Interviewer: The target is the Mu-like prophage protein gp16 from Treponema.

Target sequence: MDKRSNRSRLISLIHAQKNSAGLDEETYRLIVSGATGKHSCSECSMKELKEIFSDLNSVLSKQGKECYSFYPRWENPSMCDAVTARAKKLLGKDWKKRLDLFAKSRFKKDSYTKCDNNELKSVMAFLSKIDRKERVAK

Starting nanobody, numbered sequentially along the chain: DVQLVESGGGLVQPGGSLRLSCAASESDISTLIIAWYRQGPGEQRELVAVITTADRPGYADSVKGRFTISRDNAKNMVYLLMSNLRPEDTAVYYCNRNRRSPWGQGTQVTVSS

In silico complex, binder last:
């Protein structure tokens, strides 16, 4: 399991983008400075890092190369906990497998725990549909 | 291969302005990161400005606020507008893709009273 923070994971992706784009260190630093006014990613806010990430994906796309995706670990841990608790009650022992299949099918993610807040709202809506069907069937 | 040709250099007084041009042939400049470098007598090439394919510019501290890099994809050109020029800006200026050979001939900029 990757234990790095979302910030550290995004910085790592930005460095991978730099290498894939073939940027030397000096040019890369001017790109960061131009986007943020700062000399390195370690000085940048998450907002600034996301701007750099978007800019470098644009560079890669123009080079005909595969772009990178950033999937932050839960933006709202209480939302993920709420999904987990409800799924355990509604879906029984296969609850995680069923949630992970939904996330993979709908969002191409290996696990619902990798979903962002908007995606977790979709997972909760899925659980709500199941809950309604079970109540009506009685 | 990408061939980049620099032009627009000349003699200018301190405080003056000059616009350098970088023309591309055999490549679509919109797909390239283009940078301007300069080299004074007996010095190493110094990166002064870069423009990404998203048209986001970056500048070395020595020229920030005085130089403006821009791209015109319709004309297949990149420009360096140099304002408030100083004697220390005197150099041969080159445009290039991330320090890749071959380099062009460059264009001489001389700032002198």
């Amino acid at each position: 399991m990757d234990k790095r923070s979302n910030r550290s994971r995004l910085i790592s992706l930005i460095h991978a983008q730099k290498n894939s784009a073939g940027l030397d260190e000096e040019t890369y630093r001017l790109i960061v400075s131009g986007a943020t006014g700062k000399h390195s990613c370690s000085e940048c806010s998450m907002k600034e890092l996301k701007e750099i990430f978007s800019d470098l994906n644009s560079v890669l796309s123009k080079q005909g190369k595969e772009c990178y995706s950033f999937y932050p670990r839960w933006e709202n841990p209480s939302m993920c906990d709420a999904v987990t608790a409800r799924a355990k009650k509604l879906l029984g022992k296969d609850w995680k497998k069923r949630l992970d299949l939904f996330a993979k099918s709908r969002f191409k993610k290996d696990s619902y725990t990798k979903c962002d807040n908007n995606e977790l709202k979709s997972v909760m809506a899925f659980l709500s549909k199941i809950d309604r069907k079970e109540r009506v069937a009685k | 291969d990408v061939q980049l040709v620099e032009s627009g250099g000349g003699l200018v007084q301190p405080g003056g302005s000059l616009r350098l041009s970088c023309a591309a042939s055999e490549s679509d400049i919109s797909t390239l990161i283009i940078a301007w470098y300069r080299q004074g007598p007996g010095e190493q090439r110094e990166l002064v400005a870069v423009i990404t394919t998203a048209d986001r510019p970056g500048y070395a501290d020595s020229v920030k606020g005085r130089f403006t890099i821009s791209r015109d994809n319709a004309k297949n050109m990149v420009y360096l507008l140099m304002s408030n020029l100083r004697p220390e800006d005197t150099a041969v200026y080159y445009c290039n893709r991330n320090r890749r050979s071959p380099w062009g001939q460059g264009t001489q900029v001389t700032v002198s009273s």

Designer: All structures and binding effects discussed here are computed predictions rather than measurements.

Interviewer: The first trial changes the binder's Ser30 to Gln, in CDR1. What happens?

Designer: The calculation has no real preference. Both side chains only graze the target's Lys62, so the extra length adds no contact. The starting design stays.

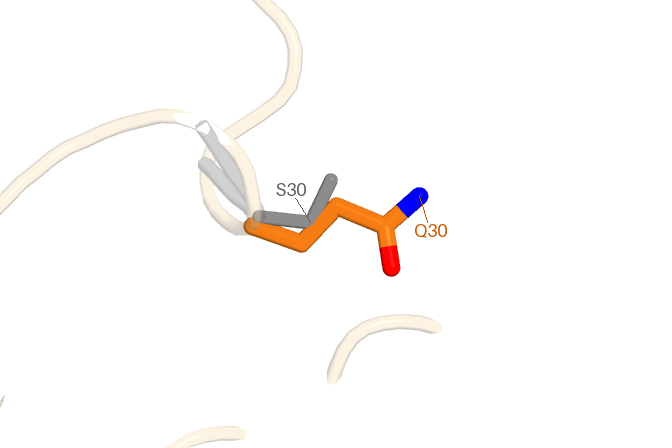
Ser30 to Gln, with no target residue near enough to draw; close-ups show old side chains in gray, new ones in orange and target residues in blue. Throughout, dashed lines are the polar contacts of just the one model drawn; the text goes by what most predictions agree on, which may be fewer bonds.

Interviewer: What about Thr53 to His, in CDR2?

Designer: That is disfavored by the calculation. Threonine rests against the target's Lys62. Histidine keeps that contact, reaches Ser58 and Val59, and hydrogen-bonds to Ser58, including its backbone. These additions don't explain the loss, though the ring may be awkward to accommodate.

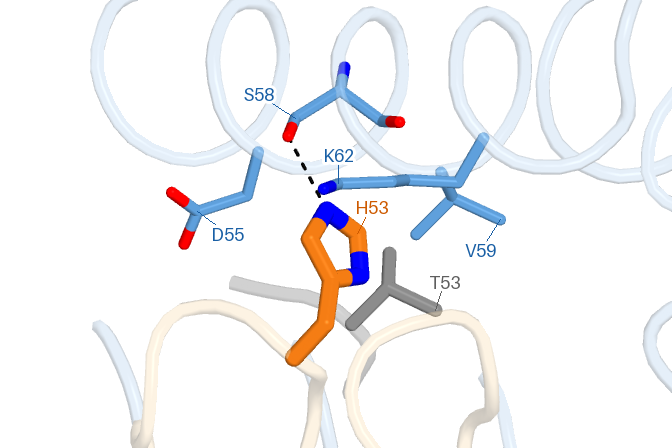
Thr53 to His, with target Asp55, Ser58, Val59 and Lys62.

Interviewer: And Thr53 to Arg?

Designer: The calculation strongly disfavors it. Where threonine lay against the target's Lys62, arginine leaves the complex without a reliable placement. A long, positive side chain beside a lysine could suffer both crowding and repulsion.

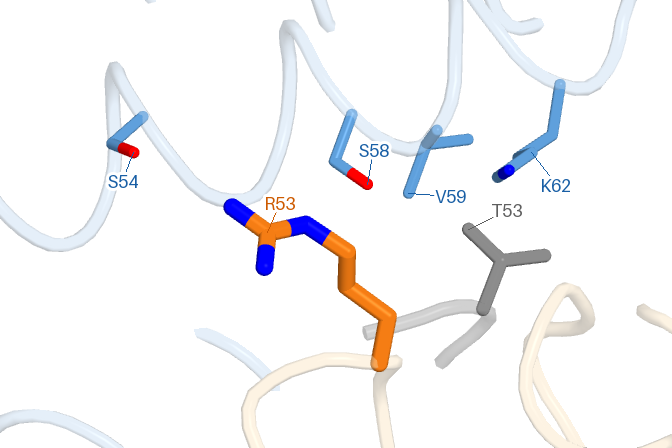
Thr53 to Arg, with target Ser54, Ser58, Val59 and Lys62.

Interviewer: How does Pro57 to Phe, also in CDR2, fare?

Designer: It is essentially neutral. Proline only skims the target's Gly34, and so does phenylalanine. The aromatic ring seems to find no surface to cover.

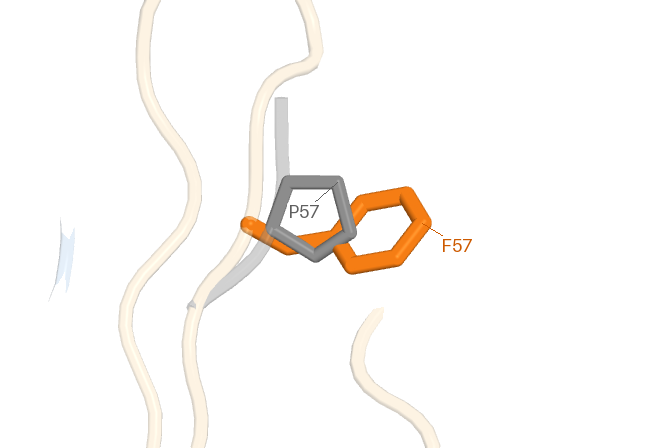
Pro57 to Phe, with no target residue near enough to draw.

Interviewer: What does Val50 to Ile do in that loop?

Designer: The calculation rates it about level with the best design so far. Valine meets the target's Leu30, and isoleucine adds Ile31. The binder's Thr53 gains hydrogen bonds to the backbone of Ser58 and Val59, while its framework Leu47 loses the target's Thr27. The gains and loss may cancel, and valine stays.

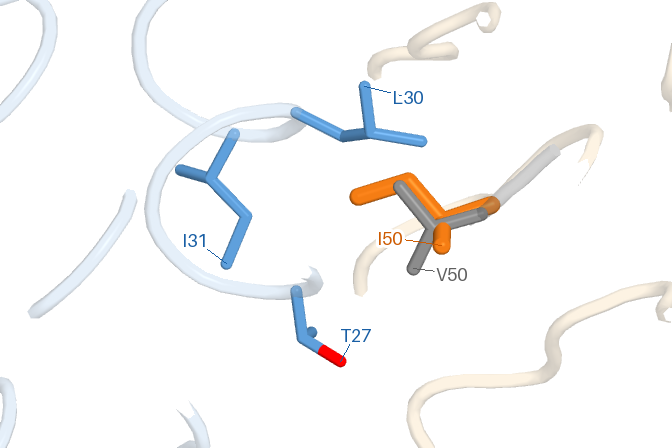
Val50 to Ile, with target Thr27, Leu30 and Ile31.

Interviewer: What comes of Thr53 to Trp?

Designer: It is disfavored. Tryptophan extends threonine's contact with the target's Lys62 to Ser58 and Val59. As with histidine, touching more of this helix doesn't help, perhaps because the side chain is too bulky.

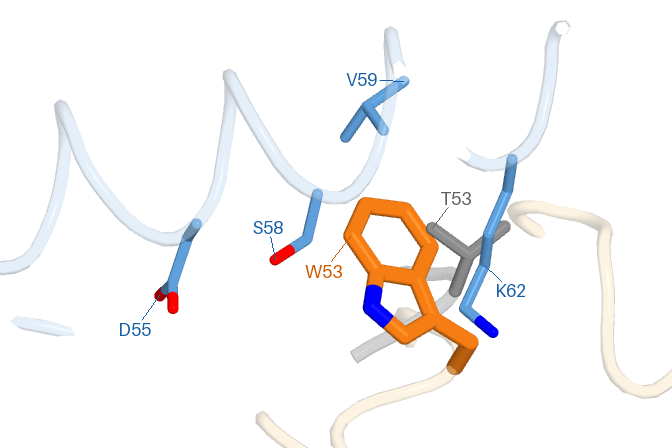
Thr53 to Trp, with target Asp55, Ser58, Val59 and Lys62.

Interviewer: And Pro57 to Leu?

Designer: The prediction hardly moves. Leucine brushes the target's Leu30 and Ala35 as well as Gly34, but settles against none. Position 57 appears peripheral, and proline remains.

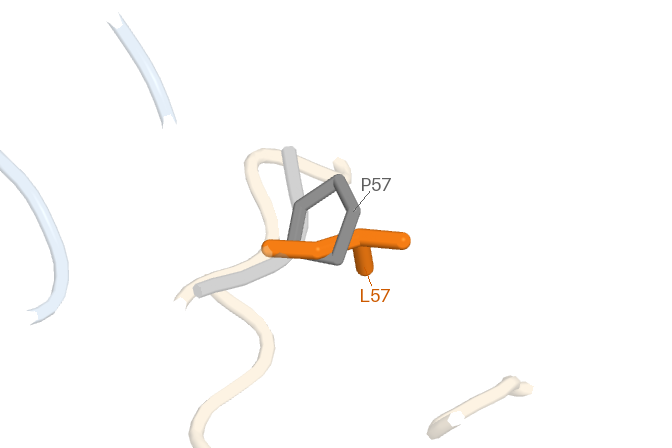
Pro57 to Leu, with no target residue near enough to draw.

Interviewer: How about Thr53 to Leu?

Designer: The calculation disfavors it. Leucine lies against the target's Ser58 and Val59 in addition to Lys62. Aromatic, charged and aliphatic replacements have all fallen behind, which suggests that threonine's compact shape or hydroxyl suits this spot.

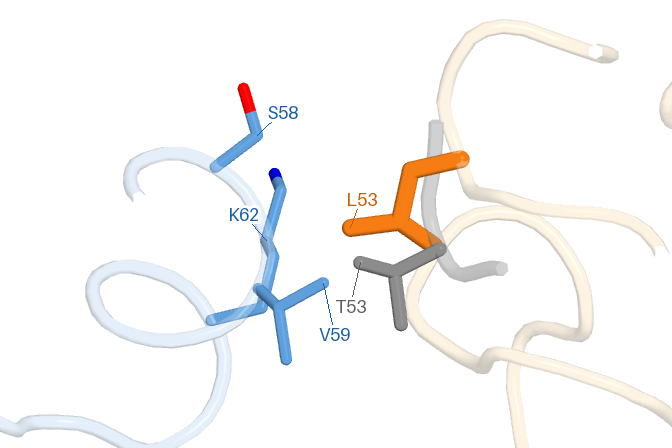
Thr53 to Leu, with target Ser58, Val59 and Lys62.

Interviewer: What follows from the binder's Gly58 to Ser, in CDR2?

Designer: It is neither favored nor disfavored. Glycine has only glancing contact with the target's Leu30 and Gly34, whereas serine sits against Leu30 and hydrogen-bonds to its backbone. That bond may merely repay the cost of taking a hydroxyl out of water. The starting design is still the best design so far.

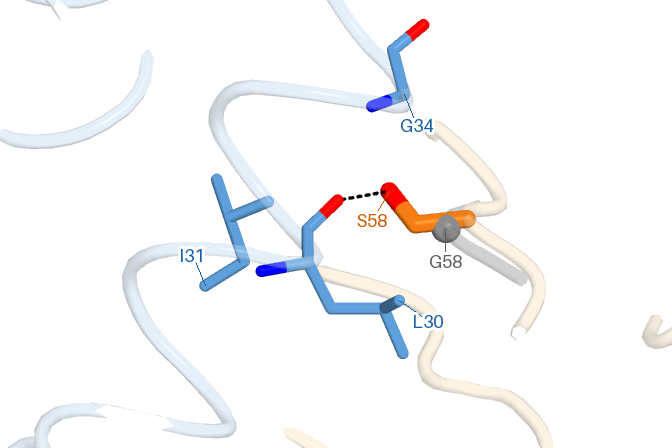
Gly58 to Ser, with target Leu30, Ile31 and Gly34.

Interviewer: In CDR3, what about Asn98 to Lys?

Designer: This edit is favored by the calculation and carried forward. Asparagine touches the target's Leu23 and hydrogen-bonds to Thr27 and the backbone of Gly22 and Asp24. Lysine only grazes Gly22 and Asp24. The binder's Leu47 also loses Thr27, and its Arg99 loses a salt bridge to Asp24. The contacts don't explain the gain. Positive charge near the acidic Asp24 and Glu26 might help, but that is conjecture.

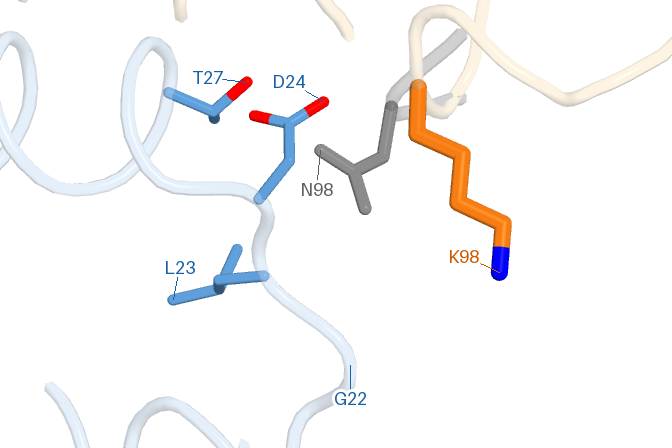
Asn98 to Lys, with target Gly22, Leu23, Asp24 and Thr27.

Interviewer: With Lys98 in place, how does Ile33 to Gln, in CDR1, do?

Designer: It is heavily disfavored. Isoleucine nestles against the target's Leu23 and Val59, and with glutamine no dependable binding arrangement is predicted. A polar amide is probably a poor partner for those hydrophobic side chains.

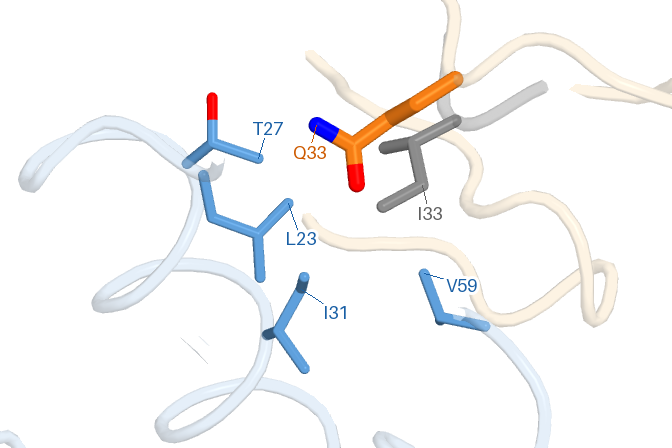
Ile33 to Gln, with target Leu23, Thr27, Ile31 and Val59.

Interviewer: And Thr53 to His, now on the Lys98 design?

Designer: Again the calculation disfavors it. Histidine hydrogen-bonds to the target's Ser58 and touches Ser58, Val59 and Lys62, where threonine meets just Lys62. The preference for threonine survives the change in CDR3.

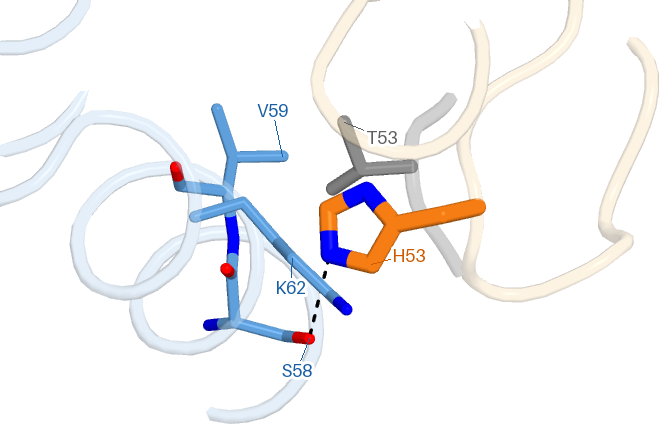
Thr53 to His on the Lys98 design, with target Ser58, Val59 and Lys62.

Interviewer: What happens with Arg56 to Ser, in CDR2?

Designer: The calculation disfavors it by a wide margin. Arginine lies along the target's Gly34 and Ala35 and forms a salt bridge with Asp55. Serine has neither the reach nor the charge, and the binder's position becomes uncertain. Arginine is likely an anchor, though this edit can't separate its charge from its packing.

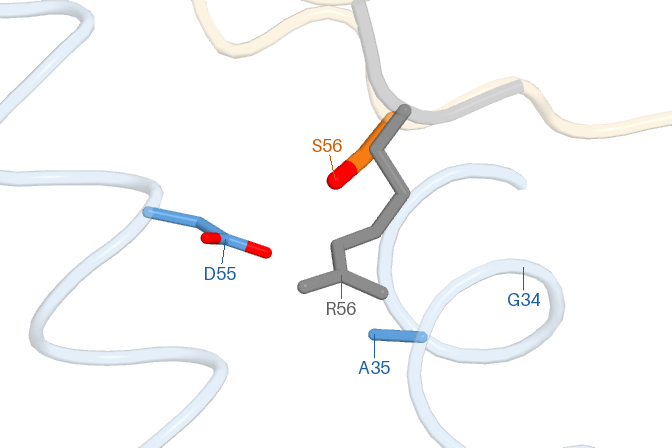
Arg56 to Ser, laid onto the earlier design's pose, with target Gly34, Ala35 and Asp55.

Interviewer: What about the binder's Gly58 to Ala?

Designer: Alanine is favored, and joins Lys98 in the best design so far. Its methyl group turns glycine's faint contact into packing against the target's Leu30. Nearby, the binder's Thr52 gains Val59, Thr53 hydrogen-bonds to Val59's backbone, and Ala54 meets Ser58, while Arg56 slips off Gly34 and Ala35. A methyl may suit leucine better than serine's hydroxyl does, although serine was tried before Lys98 was present.

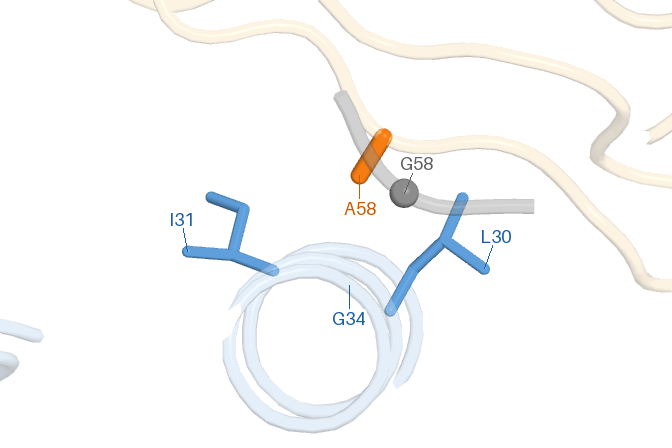
Gly58 to Ala, with target Leu30, Ile31 and Gly34.

Interviewer: And Val50 to Leu on that design?

Designer: The calculation favors it, so it is kept. Valine here touches the target's Thr27 and Leu30, and leucine adds Ile31. The binder's Thr31 gains Lys62, and Thr53 gains hydrogen bonds to Ser58. In exchange, Ile33 loses the target's Leu23, Thr52 loses Val59 and Ala54 loses Ser58. Isoleucine also reached Ile31 without benefit, so leucine's shape, or the edits made since, may account for the difference.

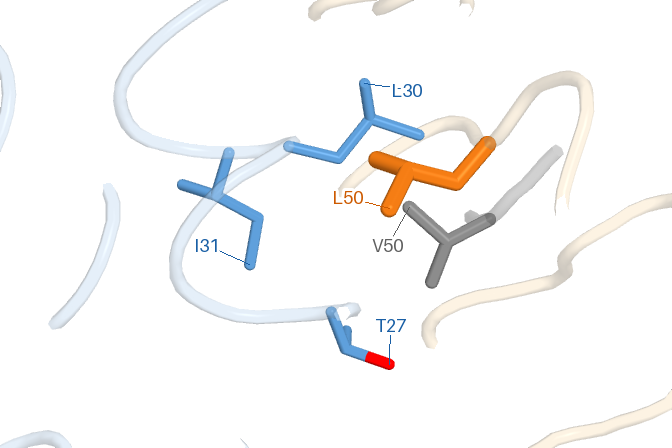
Val50 to Leu, with target Thr27, Leu30 and Ile31.

Interviewer: How does Ile33 to Ser fare?

Designer: It is strongly disfavored. Isoleucine now rests only on the target's Val59, yet serine leaves no trustworthy model of the complex. Both a longer and a shorter polar residue do badly, suggesting that hydrophobic character matters here. Isoleucine stays.

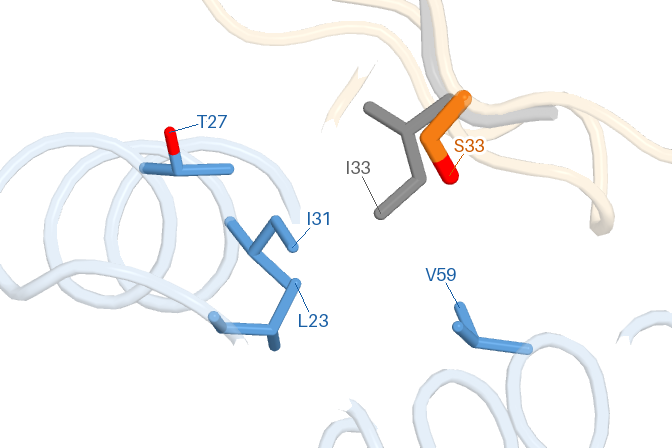
Ile33 to Ser, laid onto the earlier design's pose, with target Leu23, Thr27, Ile31 and Val59.

Interviewer: Which design comes out best overall?

Designer: The one combining Asn98 to Lys, Gly58 to Ala and Val50 to Leu. The calculation favors it strongly over the start, and its interface is predicted with confidence.

Final sequence: DVQLVESGGGLVQPGGSLRLSCAASESDISTLIIAWYRQGPGEQRELVALITTADRPAYADSVKGRFTISRDNAKNMVYLLMSNLRPEDTAVYYCNRKRRSPWGQGTQVTVSS

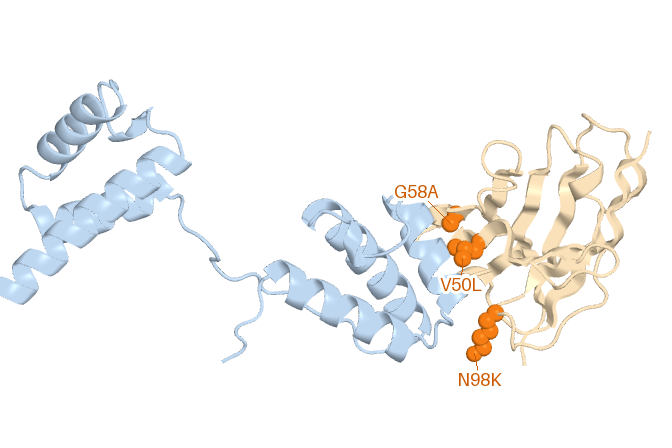
The whole final complex, with the target pale blue, the binder pale orange and side chains that differ from the start as orange spheres.

Interviewer: So what does this target want from a binder?

Designer: The predictions favor nonpolar cover for the target helix bearing Leu30 and Ile31. The binder's Leu47, Leu50 and small Ala58 gather around Leu30, with Leu50 and Thr52 reaching Ile31. Against the helix bearing Val59, they favor hydrophobic Ile33 and compact Thr53, which hydrogen-bonds to Ser58 and the Val59 backbone.

Positive side chains complete the modelled interface: the binder's Arg56 pairs with the target's Asp55, and Arg99 with Glu26. Lysine is preferred to asparagine at 98, for unclear reasons.

The edits tried at binder positions 30 and 57 make little difference. The predictions argue against polar residues at 33, larger side chains at 53 and trading away the long, charged Arg56. Extra contacts alone are no guarantee of better predicted binding.